A 93-residue minibinder against the regulatory protein RecX

The target is RecX from Flavobacteriales, possibly a single domain of it: MKKNTLSYDEIKSKAQSYCAYQERCHMEVENKLRSYSTSKEEIDNIIYELIKNNYLNETRFAQAFSRGKFKFKNWGKMRIKMELEKRKVSKKNIELGMNEINEEDYKKKLDELFQKCINKFQKYDKQQMKKKIFDYLNYRGWEYDKIFNKLNEL

The starting binder has this sequence: MTKRERVVELVELLEAAAGGDEPDRERIRQVARALQKALDEYAASDDDDDYDSPAEKLYYQADRLDRIAEEIGVSAERLRRVVRRARELADQL

Computed backbone of the complex, before any changes:
């Protein structure tokens, strides 16, 4: 006779802990529940309960993700959007997430990064320095027009 | 006091506020906000690589505490779990 290793209540408790550890998107929780061999019906019910009891909220995830990546990884909005899309976050929740970054802070961070890049790449001639600055900022998802506006100041 | 020592001190204050019979939820929120500011200063010289640092992960925990500490329906156990995670991350700094 084969025993289930985890009951429904045990799986639900683990999912609650998973969400308590860190803000989660729906895709992450679904994947975690599948790792326990949880049936589709049980997954749907557990996710419903997590949302109802406020353990899981994809808007909160998108907002926390946007604040953290902007502050710590110096990502621009284009990369934040792309990474949230990869996590299957809805268009509405992505918009709400990126709205957590106010425009004044966004402009200020670009200015700070731009100056950091000038200092970092000052050994190159002007043309090469501009290319390296563009590559640095573009990779992190800063908008094309905003990068060029800063480069035109040189 | 170094920026690292300030971050560790604030995590110790989180542990104290979450400890005992009943968490001091207003205090948790206040300390979490201070921790976010301290982490911003701590990480100001970090490289811009793609690896999530312990400091960034700790910021997410502090951000979470700021938002849930006084939220109706959040259990003491849930708050203590987040604070334990914050301590684990601070130990990696």
């Amino acid at each position: 006779m084969k025993k289930n290793t985890l009951s429904y209540d045990e799986i639900k408790s683990k999912a609650q802990s998973y969400c308590a550890y860190q803000e989660r998107c729906h895709m992450e929780v679904e994947n975690k529940l599948r790792s326990y061999s949880t049936s589709k019906e049980e997954i749907d019910n557990i996710i419903y309960e997590l949302i109802k009891n406020n353990y899981l909220n994809e808007t909160r995830f998108a907002q926390a993700f946007s604040r953290g990546k902007f502050k710590f990884k110096n990502w621009g909005k284009m990369r934040i959007k792309m990474e949230l899309e990869k996590r299957k976050v809805s268009k509405k929740n992505i918009e709400l997430g990126m709205n957590e970054i106010n425009e004044e802070d966004y402009k200020k961070k670009l200015d700070e990064l731009f100056q950091k890049c000038i200092n970092k790449f000052q050994k190159y001639d002007k043309q090469q320095m501009k290319k390296k600055i563009f590559d640095y900022l573009n990779y992190r998802g800063w908008e094309y027009d905003k990068i060029f506006n800063k480069l035109n100041e040189l | 006091m170094t920026k690292r020592e300030r971050v560790v001190e604030l995590v110790e204050l989180l542990e104290a506020a979450a400890g005992g019979d009943e968490p001091d939820r207003e205090r948790i929120r206040q300390v979490a906000r201070a921790l976010q500011k301290a982490l911003d200063e701590y990480a100001a010289s970090d490289d811009d690589d793609d690896y999530d640092s312990p400091a960034e992960k700790l910021y997410y925990q502090a951000d979470r505490l700021d938002r849930i500490a006084e939220e109706i329906g959040v259990s003491a156990e849930r708050l203590r779990r987040v604070v334990r995670r914050a301590r684990e991350l601070a130990d990696q700094l």

The site is largely helical and rich in basic and aromatic side chains. The binder's third helix lies across target Arg67, Gly68, Lys69, Phe72 and Lys73 and reaches the segment from Cys19 to Glu23. The acidic loop preceding that helix faces target Lys73, Arg79, Tyr139 and Arg140, while the fourth helix meets target Tyr21 and Tyr55.

All structures and effects on binding described here are computed, and none is measured. Each candidate is made from the incumbent, the best design so far, and compared with it. Replacements are always in the binder.

The modeled complex suggests that changing Asp52 to Leu greatly loosens binding. In the starting design this loop aspartate pairs with target Lys69; with leucine, the binder cannot be placed reliably. The cause is therefore uncertain, though a hydrophobic side chain may disturb this polar loop. Asp52 stays.

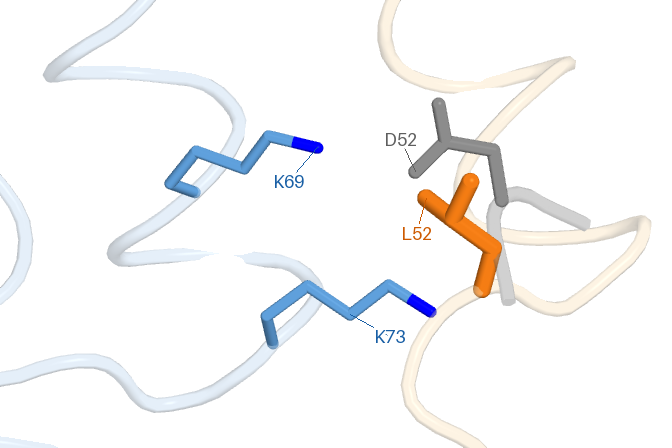
Asp52 to Leu, overlaid on the incumbent's pose, with the old side chain gray, the new one orange, and target Lys69 and Lys73 blue. Dashes in these pictures mark polar contacts in a single prediction; the discussion ignores those that don't recur across predictions.

Consider Leu39 to Arg, in the second helix, which is predicted to hurt binding. The leucine only grazes target Phe72, and the candidate has no dependable bound arrangement. A positive charge may be unwelcome near so basic a surface, or the helix may need leucine for its own packing. The incumbent stands.

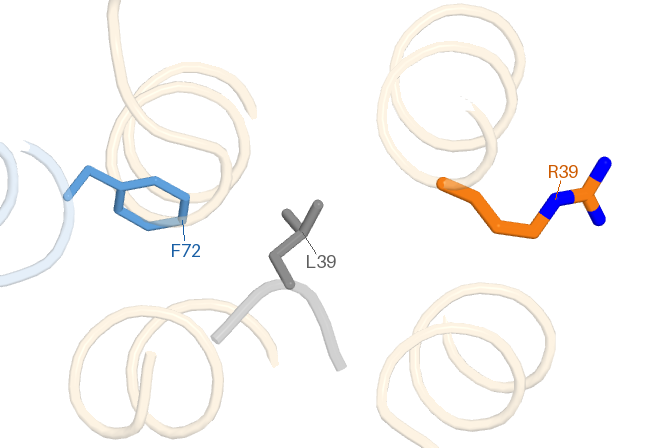
Leu39 to Arg, overlaid on the incumbent's pose beside target Phe72.

With Tyr59 to Asn, the binder's predicted hold loosens sharply. From the third helix, the tyrosine ring rests against target Gly68, Lys71 and Phe72. Small, polar asparagine probably cannot cover that surface, and no convincing complex emerges. Tyr59 is retained.

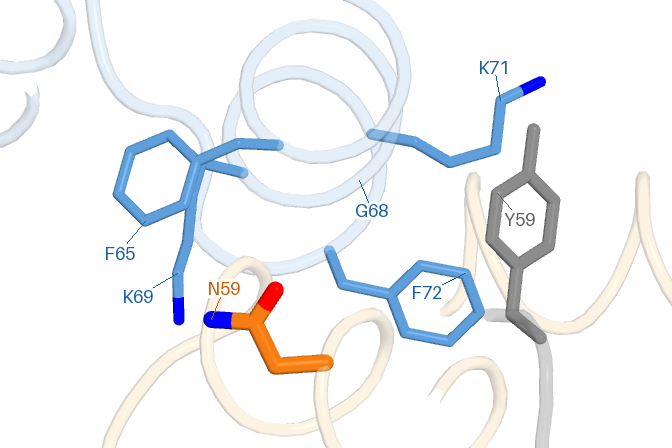
Tyr59 to Asn, overlaid on the incumbent's pose near target Gly68, Lys71 and Phe72.

Changing Asp49 to Pro renders the modeled binder far stickier toward the target. The loop aspartate makes a salt bridge and a backbone hydrogen bond with target Lys73. Proline instead lies against target Tyr139 and Arg140, with a backbone hydrogen bond to Trp75. Binder Asp46 now pairs with target Lys73 and binder Asp47 engages target Tyr136, although binder Asp48 loses its bridge to target Arg140. The rigid ring plausibly settles the loop into a better-fitting shape. This candidate becomes the incumbent.

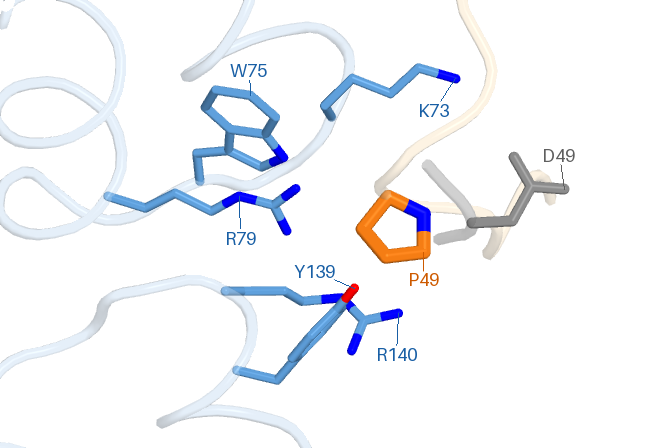
Asp49 to Pro, with target Lys73, Trp75, Arg79, Tyr139 and Arg140.

For predicted binding, Glu56 to Trp together with Arg78 to Asp is detrimental. Glu56, in the third helix, bridges to target Lys69 and Lys73; tryptophan touches target Gly68, Lys69 and Phe72 but offers no charge, and binder Tyr59 and Tyr60 both lose target Gly68. In the fourth helix, Asp78 removes a like-charge encounter with target Arg60 but only brushes target Ala20. The lost bridges are a likely cause, though the two effects cannot be separated. Neither replacement is kept.

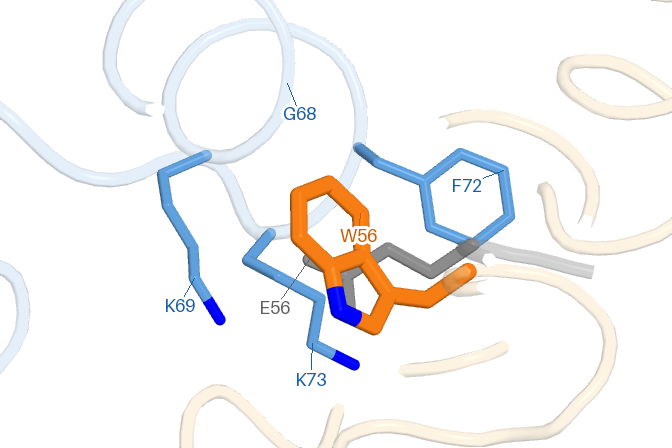
Glu56 to Trp, with target Gly68, Lys69, Phe72 and Lys73.

The modeled complex suggests that Tyr51 to Ser leaves binding about the same. Tyrosine holds target Lys73 through a backbone hydrogen bond, and serine also bonds to that lysine, so the ring seems dispensable at this loop position. Binder Asp52 loses its bridge to target Lys69 without evident cost. The incumbent keeps Tyr51.

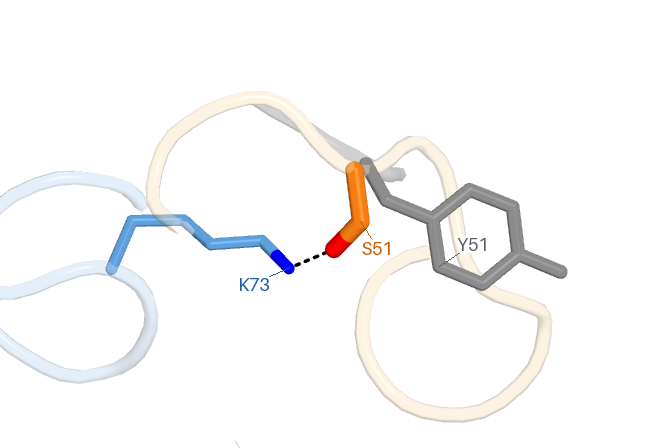
Tyr51 to Ser, beside target Lys73.

Take Pro49 to Val, which is expected to hurt binding badly. Proline contacts target Trp75, Tyr139 and Arg140, whereas the valine candidate finds no trustworthy placement. Since valine is also small and nonpolar, proline's contribution probably involves its ring shape or its restraint of the backbone. Pro49 remains.

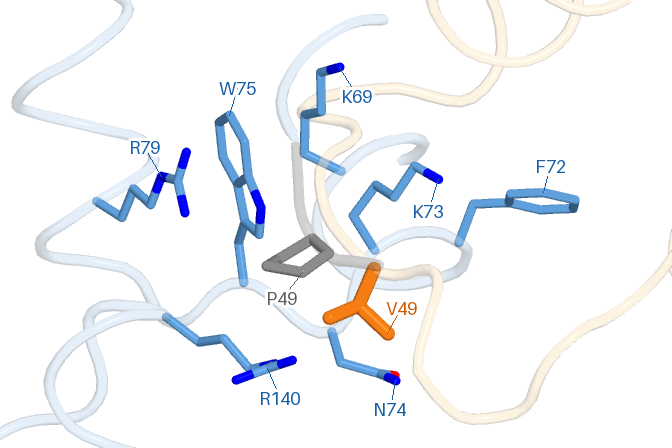
Pro49 to Val, overlaid on the incumbent's pose near target Lys73, Trp75, Arg79 and Arg140.

With Glu88 to Leu, the computed hold on the target loosens. Neither residue makes lasting contact with the target from this fourth-helix position. Elsewhere, binder Asp46 and Asp47 lose bridges to target Lys73 and Lys120, respectively, and binder Arg64 approaches the like charge of target Arg60. The effect appears indirect, with no local contact to explain it, and the replacement is dropped.

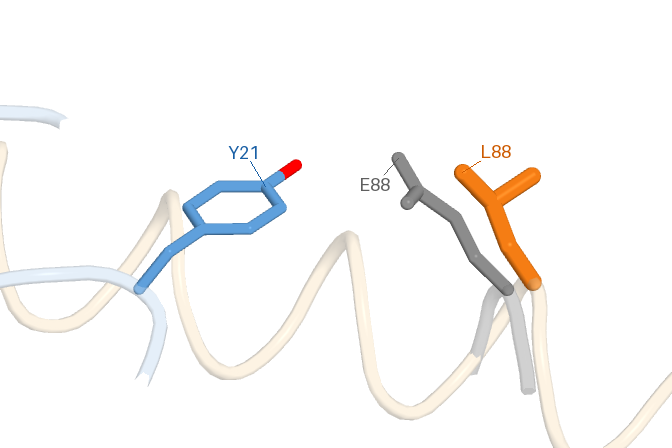
Glu88 to Leu, with target Tyr21.

Changing Asp48 to Ala renders the binder much less sticky in the prediction. The incumbent's aspartate meets target Lys73 through a backbone hydrogen bond, which alanine could in principle preserve, yet no reliable complex forms. The side chain may support the loop's shape or its overall negative charge. Asp48 stays.

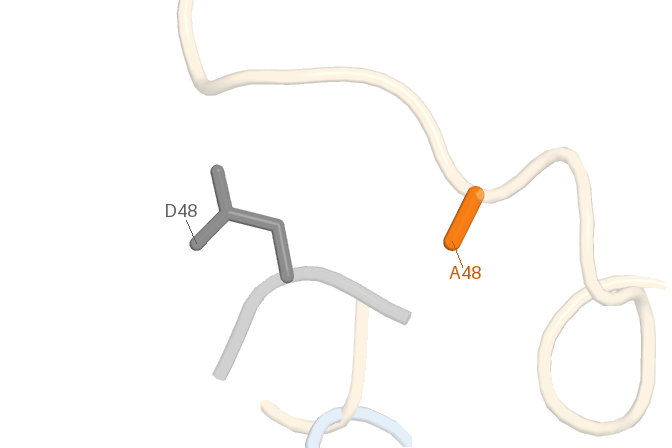
Asp48 to Ala, overlaid on the incumbent's pose, with no target residue near enough to draw.

For modeled binding, Asp50 to Leu is strongly detrimental. This loop aspartate forms a salt bridge with target Arg79 and both hydrogen-bonds to and rests against target Tyr139. Leucine keeps no consistent contact, presumably because it can supply neither polar interaction. The candidate is set aside.

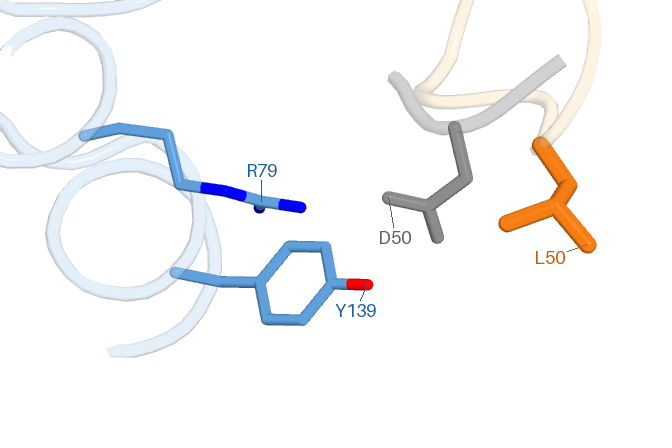
Asp50 to Leu, with target Arg79 and Tyr139.

The modeled complex suggests that Arg64 to Ile makes little difference to binding. From the third helix, arginine hydrogen-bonds to the backbone of target Cys19, Ala20 and Tyr21 and pairs with Glu23. Isoleucine simply leans on target Gln22 and Glu23. Contacts elsewhere are both lost and gained, and gains such as a bridge from binder Asp40 to target Lys71 may compensate. Arg64 is retained.

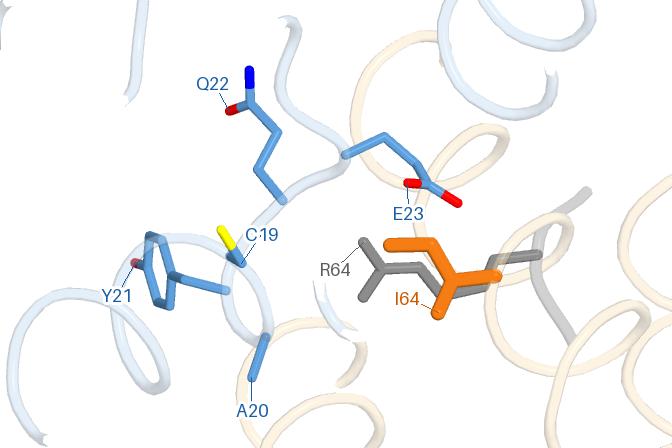
Arg64 to Ile, with target Cys19 through Glu23.

Consider Asp47 to Gln combined with Glu56 to Tyr, a pair predicted to hurt binding. In the loop, Asp47 bridges to target Lys120 and Arg140 and hydrogen-bonds to Tyr136, while glutamine merely skims target Lys73 and Arg140. Tyr56 covers target Gly68, Lys69, Phe72 and Lys73 but forfeits the glutamate's bridges. Both replacements remove negative charge from a basic surface, so either could be responsible. Neither is carried forward.

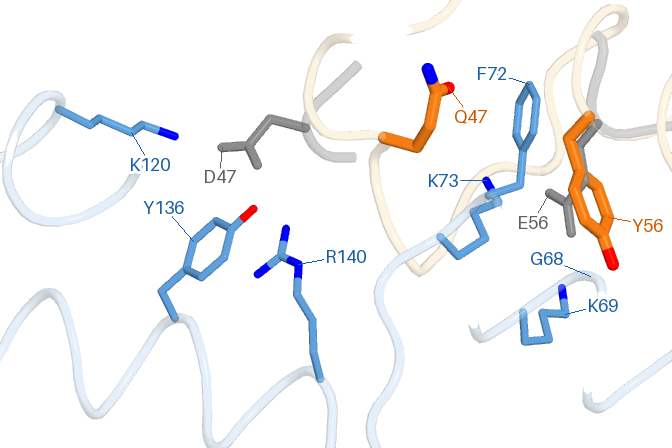
Asp47 to Gln and Glu56 to Tyr, with target Lys69, Phe72, Lys73, Lys120, Tyr136 and Arg140.

With Asp63 to Thr, the predicted hold is essentially unchanged. The third-helix aspartate pairs with target Arg67, which threonine scarcely reaches. Binder Asp40 and Asp52 gain bridges to target Lys71 and Lys73, respectively, as some other loop contacts lapse. The original pairing seems either modest in value or readily offset. The incumbent stands.

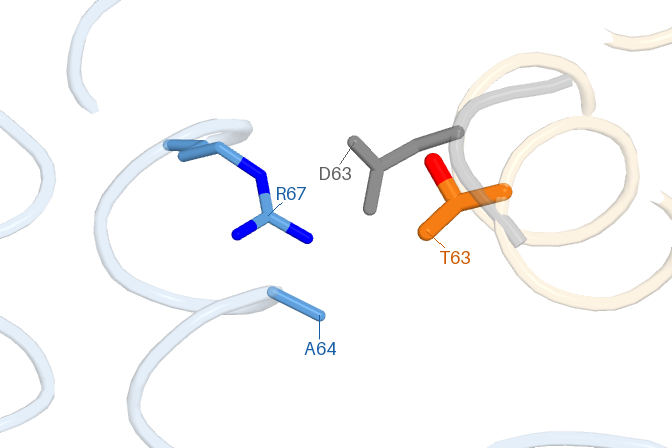
Asp63 to Thr, with target Ala64 and Arg67.

Changing binder Arg67 to Val renders the modeled binder stickier. This third-helix arginine forms a bridge with target Glu100, but it also presses against the target's own Arg67, a like charge. Valine rests against target Arg60 instead, and binder Glu71 gains a hydrogen bond to target Asn54, among other shifts. Relief of repulsion probably outweighs the lost bridge. The new incumbent carries Pro49 and Val67.

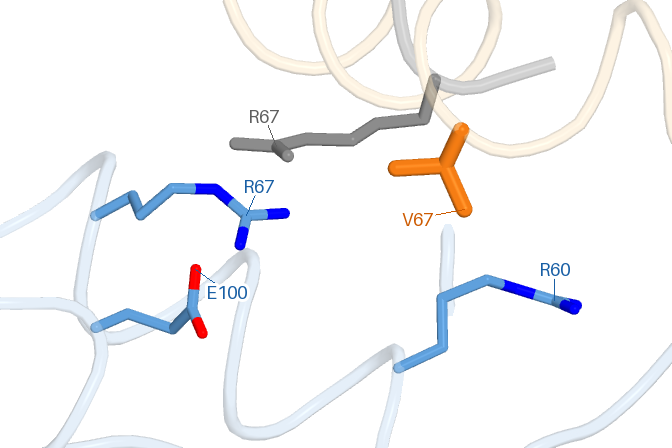
Binder Arg67 to Val, with target Arg60, Arg67 and Glu100.

For computed binding, Ala55 to Trp is severely detrimental. The third-helix alanine lightly touches target Phe72, and the much larger tryptophan makes no stable target contact. Binder Glu56 loses its bridge to target Lys69, and binder Tyr59 loses target Gly68, suggesting that the bulk disturbs the seating of the helix. Ala55 stays.

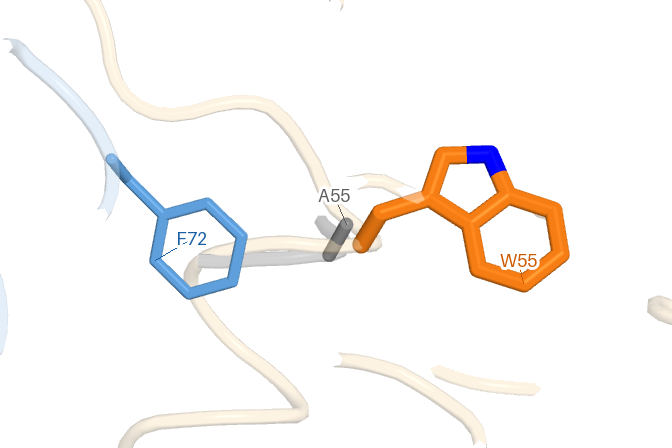
Ala55 to Trp, beside target Phe72.

The modeled complex suggests that Asp40 to Arg together with Pro49 to Asp leaves binding roughly as it is. In the second helix, Arg40 lies against target Lys71 and Phe72, which the aspartate hardly touches. Asp49 trades proline's contacts for a bridge to target Arg79, and its loop neighbors lose contacts with target Tyr136, Tyr139 and Arg140. Given proline's earlier advantage over aspartate, Arg40 may be offsetting a loss, but it is not tested alone. Neither replacement is adopted.

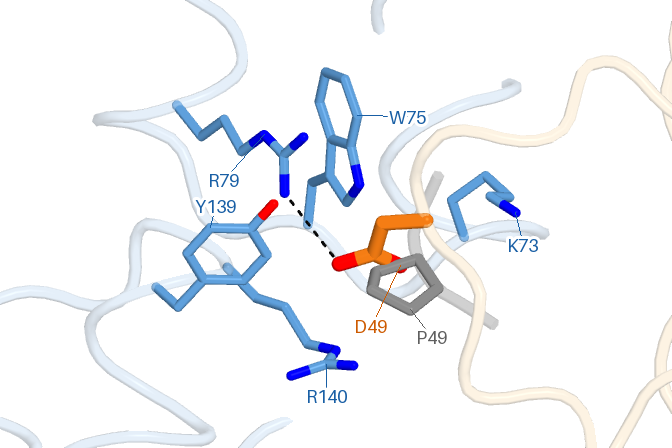
Pro49 to Asp, with target Lys73, Trp75, Arg79, Tyr139 and Arg140.

Take Asp52 to Glu with Ile68 to Phe, a pair expected to help binding. Asp52 bridges to target Lys69 and Lys73, whereas glutamate only grazes Lys69. In the third helix, phenylalanine settles against target Arg60, which isoleucine scarcely meets; aromatic rings often suit arginine. Binder Asp46 and Asp48 regain target Lys73, and target Lys116 exchanges a bridge with binder Asp47 for a backbone hydrogen bond with binder Ala44. Neither replacement can be credited alone, and both enter the incumbent.

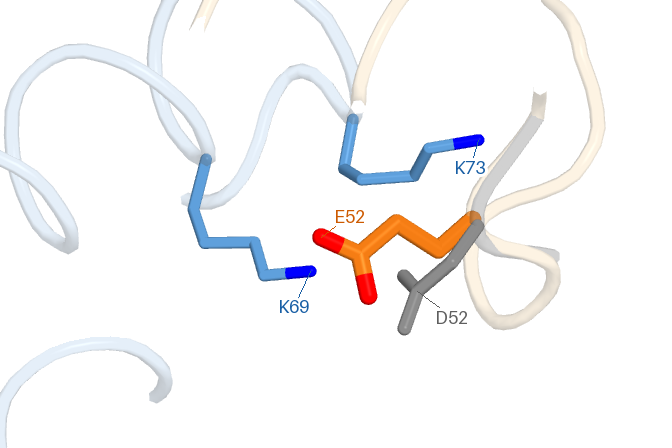
Asp52 to Glu, with target Lys69 and Lys73.

With Asp46 to Leu, the predicted hold loosens greatly. The loop aspartate pairs with target Lys73, while leucine finds no regular partner. Backbone hydrogen bonds from binder Ala44 to target Lys116 and from binder Pro49 to target Trp75 also disappear. Earlier candidates lose the Asp46 bridge without harm, so wider disturbance of the loop is the likelier explanation. Asp46 is retained.

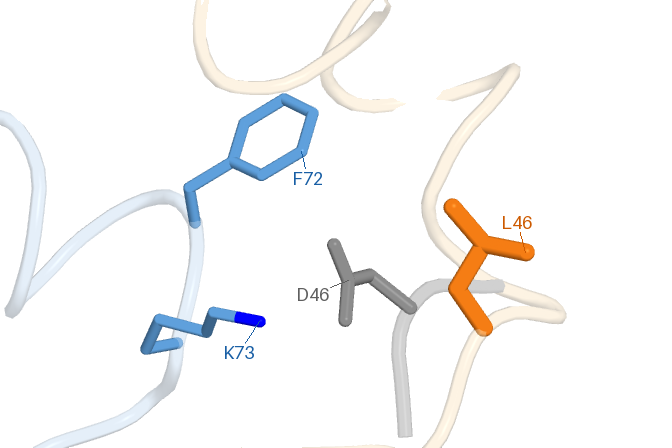
Asp46 to Leu, with target Phe72 and Lys73.

The best design overall carries Asp49 to Pro, Asp52 to Glu, Arg67 to Val and Ile68 to Phe. Its interface is modeled with confidence, and its predicted binding is far better than that of the start. Its sequence is: MTKRERVVELVELLEAAAGGDEPDRERIRQVARALQKALDEYAASDDDPDYESPAEKLYYQADRLDVFAEEIGVSAERLRRVVRRARELADQL

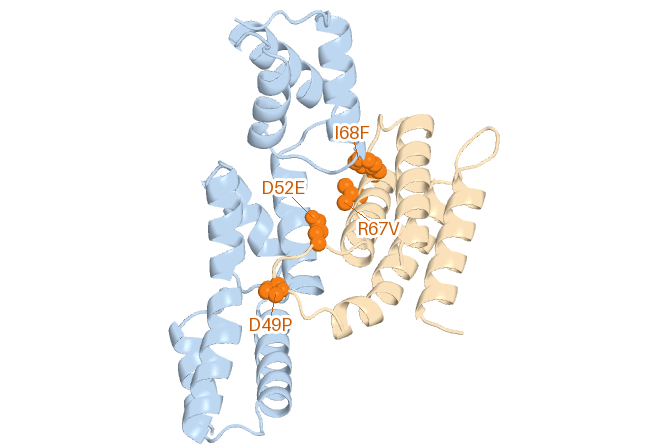
The whole final complex, with the target pale blue, the binder pale orange, and side chains that differ from the start as orange spheres.

Against this target, the predictions favor an acidic, well-shaped loop beside a closely seated helix. In the loop, binder Asp46, Asp47 and Asp50 pair with target Lys73, Lys120, Arg140 and Arg79, supported by binder Asp48. Proline is favored at 49, against target Tyr139 and Arg140, and an acidic residue at 52, even without a firm salt bridge.

On the third helix, they favor a small residue at 55, tyrosine at 59 against target Gly68, Lys71 and Phe72, and probably glutamate at 56 for target Lys69 and Lys73. Near target Arg60 and Arg67, uncharged valine suits binder position 67 better than arginine, and phenylalanine at 68 may help, though it is tested only in a pair. Binder positions 51, 63 and 64 tolerate the replacements tried.

The predictions disfavor exchanging the loop's aspartates for leucine or alanine, putting valine at 49, adding bulk at 55 or removing the ring at 59. Arginine at 39 and leucine at 88 are also best avoided, although the original residues there make little or no contact with the target when tested.